Fitting an antibody Fv to a helical face of AlpA

The site on AlpA, a putative DNA-binding transcriptional regulator, posed a problem of mixed chemistry. A helix and its neighboring loops placed acidic and basic side chains beside hydroxyls and nonpolar groups. Covering a nonpolar group is generally favorable, whereas covering a charge strips away water that a partner must replace.

Target sequence: MQNQHDSLLRLPEVLALIPVSRATWYAGMKEGRYPAPVSLGPRCVAWRASEIQQIVSRGASDTSCAN

Starting design: VH: QVQLVQSGAEVKKPGASVKVSCKASGYTFTKHSIHWVRQAPGQGLEWMGRILPDRGNTKYAPRLQDRVTMTRDTSTSTVYMELSSLRSEDTAVYYCARLIVGEEDDTAYWGQGTTVTVSS VL: DVVMTQSPLSLPVTLGQPASISCKSSQSLDQGPGYTSLNWFQQRPGQSPRRLIYEASNRASGVPDRFSGSGSGTDFTLKISRVEAEDVGVYYCMQDSIYSITFGQGTRLEIK

This is the structural model for those sequences.
Amino acid sequence: MQNQHDSLLRLPEVLALIPVSRATWYAGMKEGRYPAPVSLGPRCVAWRASEIQQIVSRGASDTSCAN
Amino acid sequence: QVQLVQSGAEVKKPGASVKVSCKASGYTFTKHSIHWVRQAPGQGLEWMGRILPDRGNTKYAPRLQDRVTMTRDTSTSTVYMELSSLRSEDTAVYYCARLIVGEEDDTAYWGQGTTVTVSS
Amino acid sequence: DVVMTQSPLSLPVTLGQPASISCKSSQSLDQGPGYTSLNWFQQRPGQSPRRLIYEASNRASGVPDRFSGSGSGTDFTLKISRVEAEDVGVYYCMQDSIYSITFGQGTRLEIK
């Protein structure tokens, strides 16, 4: 398998790809619908692009969009 | 309105098991986790675990992981918590609760509590 | 596991005076930009706990404005600007990170 380096997305980039509110995103993380963040340091978190792409590829089957 | 209604008080002997029910109403049952929290007499709150009702996924507190099981029945909007190998220190009030803050709902909803007494 | 430590555990207060409760976590509770997984709960005698504060500083619906929360990272504070008789009870901090919940030991507030 050819290894491809995964990239990290900050919350605005995640929400551009998965258009839900911040509140919906954080509730979804706690309720198990969205992946946990990767810590980059104090007050600095990001999400793996590969995990976000899995959600995009599957569609929003288990989410309710806020606006 | 959101309600969580629990089964009645239980008296058990050491070594037995107890199963407490929590019936949810007033919201879409499968969209919110249900947490179990217990409180021994005169003591603080202890989180026991939670269940995601849509798929039944669970996460348990490490101290209770080998003795607690949580299940649900989506047809009756009911979750269950079973605690086995009971000891006197398991005497407590057991609460089910909806605790995760969502976009438009910052209220914590608690069941009325179920008293479980473990005595010889 | 995230350990939550409150101080003081007992807080006698004169009616009308301010009160302050500290909560420290064993790990940072910051989980995103402007997002901290720290809550404060009030449990009045004989009642179920009620949320006062979420995300460290946001007052929950219906909570009087004399309650305020502050802090980030590992250090948090709940303040009551003027204690009233109805404020008697036990106050808990609670972390609700993605995978688990833990409560502080509780702070018993009493009118002296």

Residues were numbered sequentially along each chain; antibody residues are marked VH or VL, and all others belong to the target. Every structure and outcome was computed, and none was confirmed by experiment. Each candidate was made from, and compared with, the working design, meaning the best one so far.

When arginine was introduced in place of VL Asp30, predicted binding held about steady. The aspartate had formed a salt bridge with Arg43, which the new arginine only grazed. That ion pair therefore seemed to contribute little, and the working design stayed as it was.

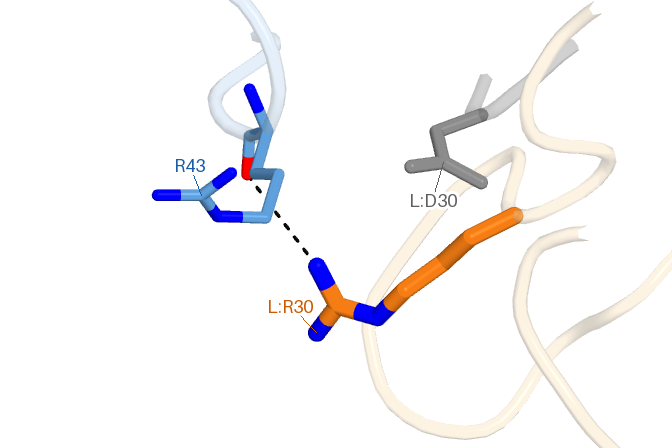
Arginine (orange) in place of VL Asp30 (gray), with target Arg43 (blue). Each close-up shows one of several predicted models, with close polar atoms joined by dashes; the text follows the consensus of the predictions, so the two can differ.

Threonine in place of VH Glu103 left the Fv a roughly equal binder in the prediction. Hydrogen bonds to Ser21 and Thr24 were lost, while threonine lay against Ala23 and Thr24. The bonds appeared dispensable, but the mutation was not kept.

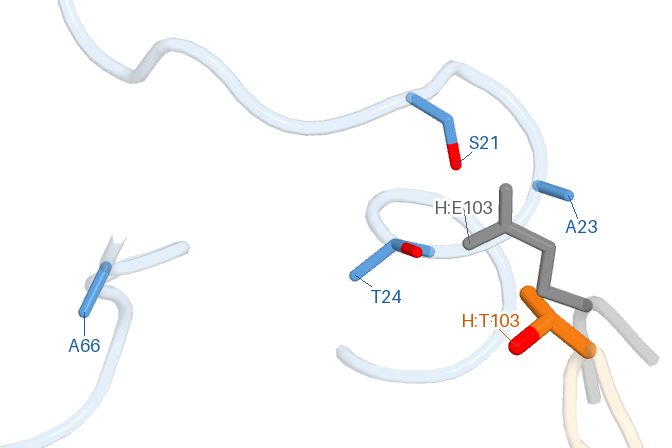
Threonine in place of VH Glu103, with target Ser21, Ala23 and Thr24.

Carrying glutamate in place of VL Asp30 and glutamine in place of VL Asp96, the next candidate was impaired in predicted binding and was dropped. The aspartates had paired with Arg43 and Lys30, respectively. Removing the charge facing Lys30 was a plausible cause, but the mutations came together and the complex could not be modelled reliably.

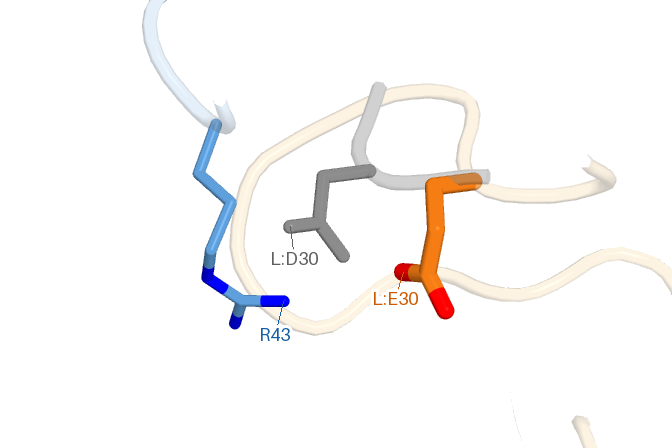
Glutamate in place of VL Asp30, with target Arg43.

With aspartate in place of VL Ser37, the modelled hold on the target was tighter. Serine had scarcely reached Lys30, whereas aspartate formed a salt bridge with it, alongside the one from VL Asp96. A lysine ammonium group can engage several oxygens at once, which probably explained the value of a second carboxylate. This candidate became the working design.

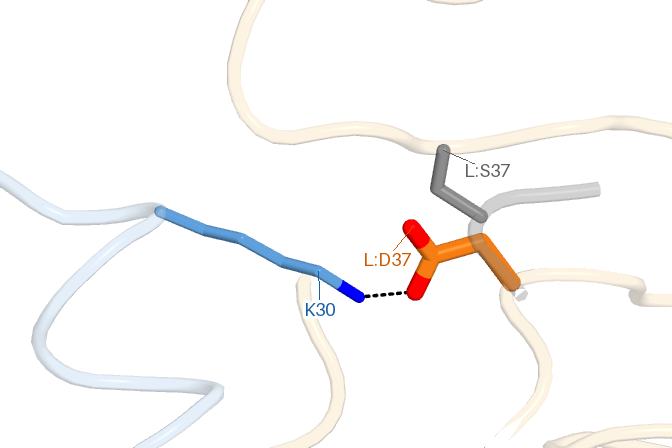
Aspartate in place of VL Ser37, with target Lys30.

When arginine was introduced in place of VH Ile100, with threonine in place of VH Glu103, predicted binding declined. Isoleucine had rested against Ala27, Lys30 and Glu31. Arginine retained only Lys30, adding a hydrogen bond to its backbone, and threonine lost the glutamate's bond to Thr24. Since threonine alone had been tolerated in the starting design, reduced packing at VH position 100 was the likelier cause. Neither mutation was kept.

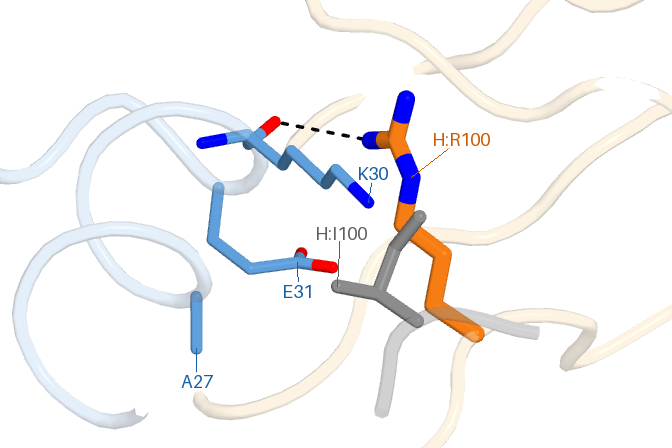
Arginine in place of VH Ile100, with target Ala27, Lys30 and Glu31.

Serine in place of VH His32 and glutamine in place of VH Ile100 left the Fv a weaker predicted binder, and both were discarded. The histidine had only brushed Glu31, so suspicion again fell on losing the isoleucine. No dependable arrangement of the complex emerged to test that reading.

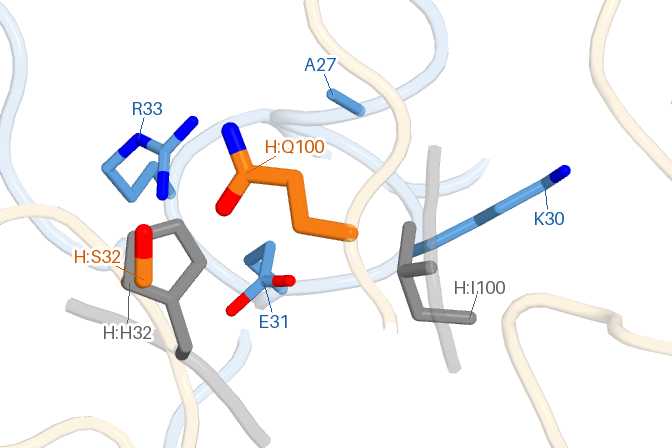
Glutamine in place of VH Ile100 and serine in place of VH His32, with target Ala27, Lys30, Glu31 and Arg33.

Carrying phenylalanine in place of VH Glu103, the Fv was essentially unchanged in computed binding. A hydrogen bond to Thr24 gave way to a glancing contact, again suggesting that little depended on this side chain. Glutamate stayed.

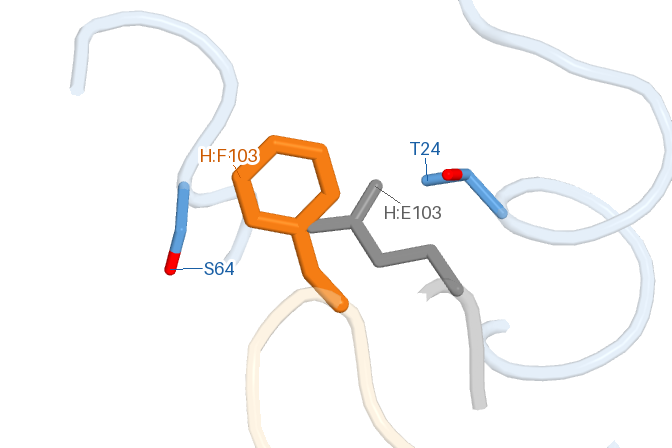
Phenylalanine in place of VH Glu103, with target Thr24 and Ser64.

With asparagine in place of VH Ser33, the predicted hold was looser. Serine had made both backbone and side-chain hydrogen bonds to Glu31. Asparagine kept the former and lay against Glu31, but its side chain bonded to the backbone of Lys30, while VH His32 gained a bond to Glu31. The small hydroxyl apparently fitted better than the bulkier amide, despite these new bonds, and serine was retained.

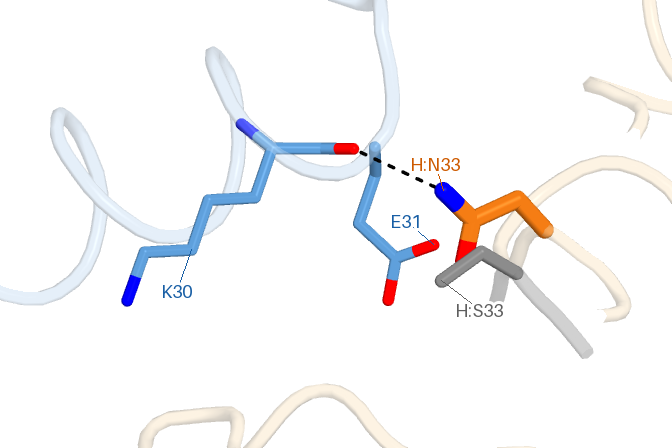
Asparagine in place of VH Ser33, with target Lys30 and Glu31.

When lysine in place of VL Ser28 and asparagine in place of VL Ser97 were introduced together, predicted binding improved greatly. Lysine gave up a marginal contact with Arg43, and asparagine acquired one with Lys30. Elsewhere, VH Ser33 traded its side-chain bond to Glu31 for packing, VH Arg50 settled against Glu31, and VH Leu52 moved from Glu31 to Gly32. These contacts did not readily explain so large a gain, which may have been indirect. Both mutations entered the working design.

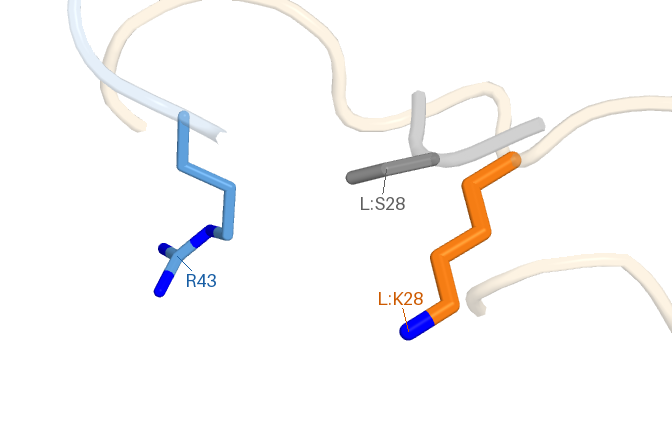
Lysine in place of VL Ser28, with target Arg43.

Alanine in place of VL Gly32 and asparagine in place of VL Asp96 left the Fv a far weaker binder in the prediction. Asparagine still lay against Lys30, but the salt bridge and a backbone hydrogen bond were gone. The Fv also shifted, and VH Leu52 and VH Asn57 lost their contacts with target Gly32. The missing charge was a likely contributor, although replacing a flexible glycine could also have strained its loop. The pair was rejected.

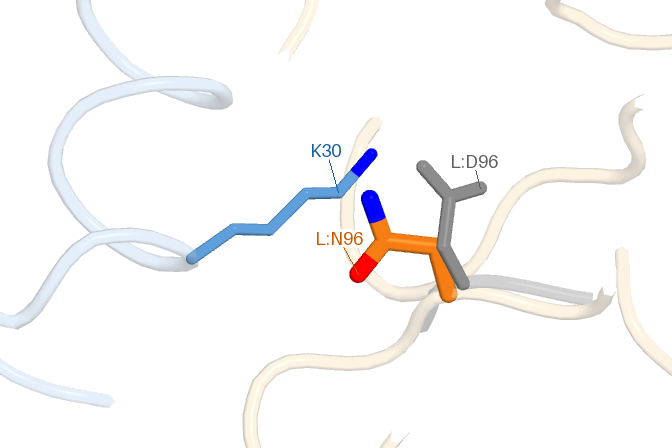
Asparagine in place of VL Asp96, with target Lys30.

Carrying tyrosine in place of VL Gln31, the Fv was about unchanged in predicted binding. The ring packed against Tyr26, which glutamine had hardly touched. Added contact brought no evident benefit here, and glutamine stayed.

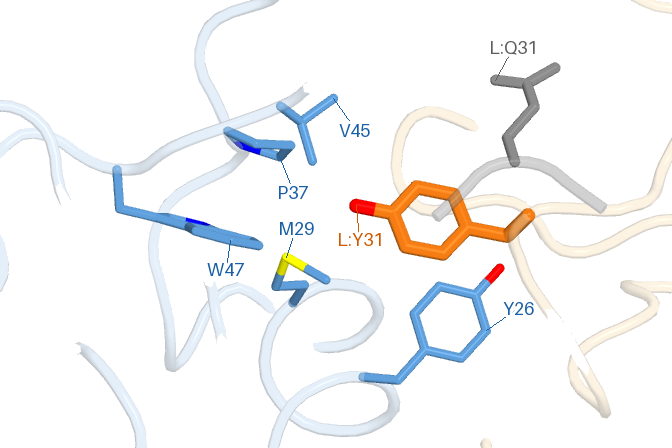
Tyrosine in place of VL Gln31, with target Tyr26, Met29, Pro37, Val45 and Trp47.

With alanine in place of VL Gly34 and leucine in place of VL Asp96, the computed hold was looser. Neither glycine nor alanine made a lasting target contact. Leucine preserved packing against Lys30 but lost the salt bridge and backbone hydrogen bond, suggesting that nonpolar contact could not stand in for charge. A glycine mutation again clouded the attribution, and the candidate was set aside.

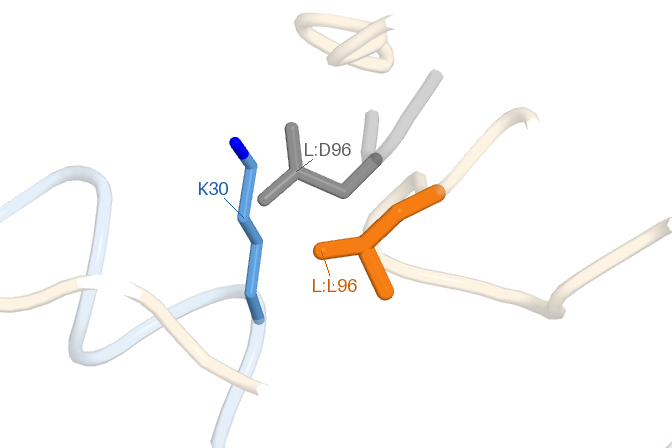
Leucine in place of VL Asp96, with target Lys30.

When threonine in place of VH Asn57 was combined with aspartate in place of VH Ile100, predicted binding declined sharply, and neither was kept. The asparagine had hydrogen-bonded to the backbone of target Gly32. Threonine might have fallen short of that bond, and aspartate would have replaced nonpolar packing with a negative charge beside Glu31. Without a trustworthy model of the complex, both ideas remained conjecture.

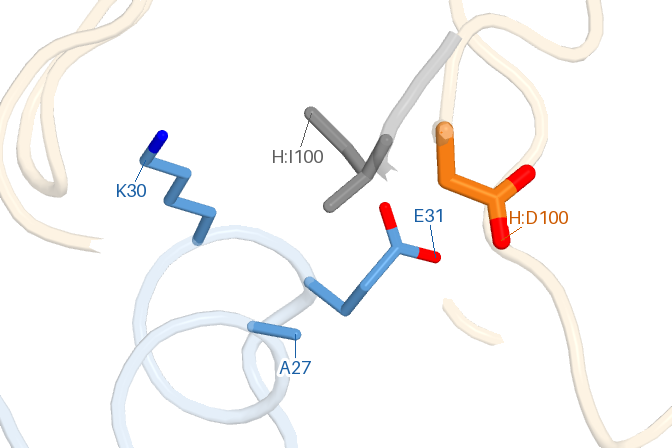
Aspartate in place of VH Ile100, with target Ala27, Lys30 and Glu31.

Histidine in place of VH Glu103 left the Fv about as good a predicted binder as before. It packed against Thr24 and kept a hydrogen bond there, but lost the one to Ser21. The position again seemed permissive, and the working design stood.

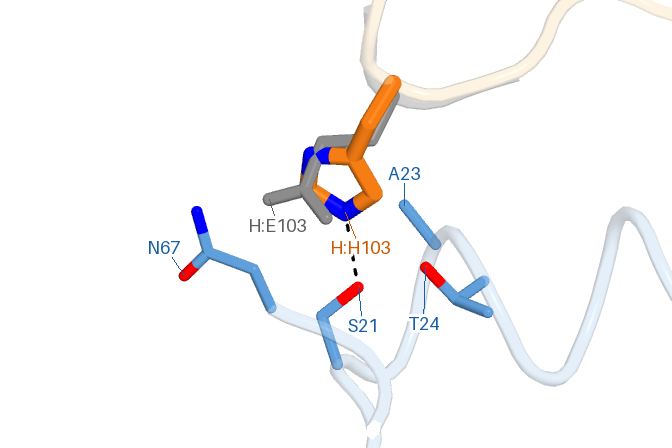
Histidine in place of VH Glu103, with target Ser21, Ala23 and Thr24.

Carrying aspartate in place of VH Gly102 and methionine in place of VL Tyr35, the Fv was improved in predicted binding. Methionine covered Arg22, Ala23 and Tyr26 as tyrosine had, without the hydrogen bond to the Ala23 backbone. Glycine had skimmed Ala27, whereas aspartate sat near Glu31, normally a repulsive pairing. However, VH His32 and VH Ser33 both gained hydrogen bonds to Glu31, which may have outweighed that cost. Neither mutation could be credited alone, and both were carried forward.

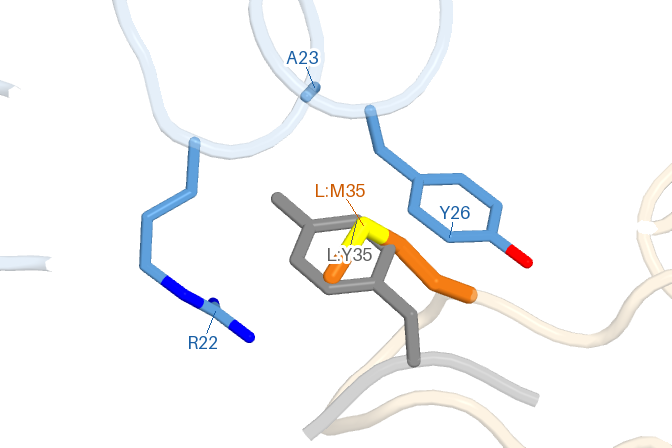
Methionine in place of VL Tyr35, with target Arg22, Ala23 and Tyr26.

That candidate was the best overall, combining VH Asp102 with VL Lys28, VL Met35, VL Asp37 and VL Asn97. It was predicted to bind far better than the start, with moderate confidence in the modelled interface.

Final design: VH: QVQLVQSGAEVKKPGASVKVSCKASGYTFTKHSIHWVRQAPGQGLEWMGRILPDRGNTKYAPRLQDRVTMTRDTSTSTVYMELSSLRSEDTAVYYCARLIVDEEDDTAYWGQGTTVTVSS VL: DVVMTQSPLSLPVTLGQPASISCKSSQKLDQGPGMTDLNWFQQRPGQSPRRLIYEASNRASGVPDRFSGSGSGTDFTLKISRVEAEDVGVYYCMQDNIYSITFGQGTRLEIK

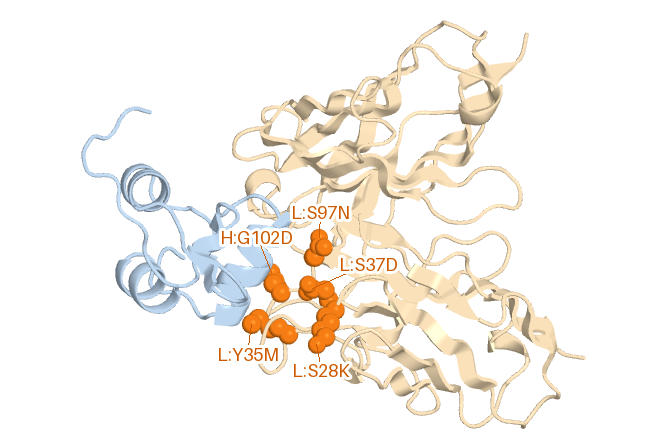
The final complex, with the target pale blue, the Fv pale orange and side chains that differ from the start as orange spheres.

Taken together, the predictions favored a binder organized around target Lys30 and Glu31. The lysine was best served by carboxylates at VL positions 37 and 96, and the glutamate by a small hydroxyl at VH position 33, supported by VH His32. Nonpolar side chains surrounded these polar contacts: VH Ile100 against Ala27 and both charged residues, VL Met35 along the start of the helix, and VL Ile98, never varied, against Met29, Ala36 and Pro37. VH position 103 and VL positions 30 and 31 tolerated the single mutations tried. The predictions disfavored asparagine at VH position 33 and, on the evidence of paired mutations only, a neutral residue at VL position 96 or a polar or charged one at VH position 100.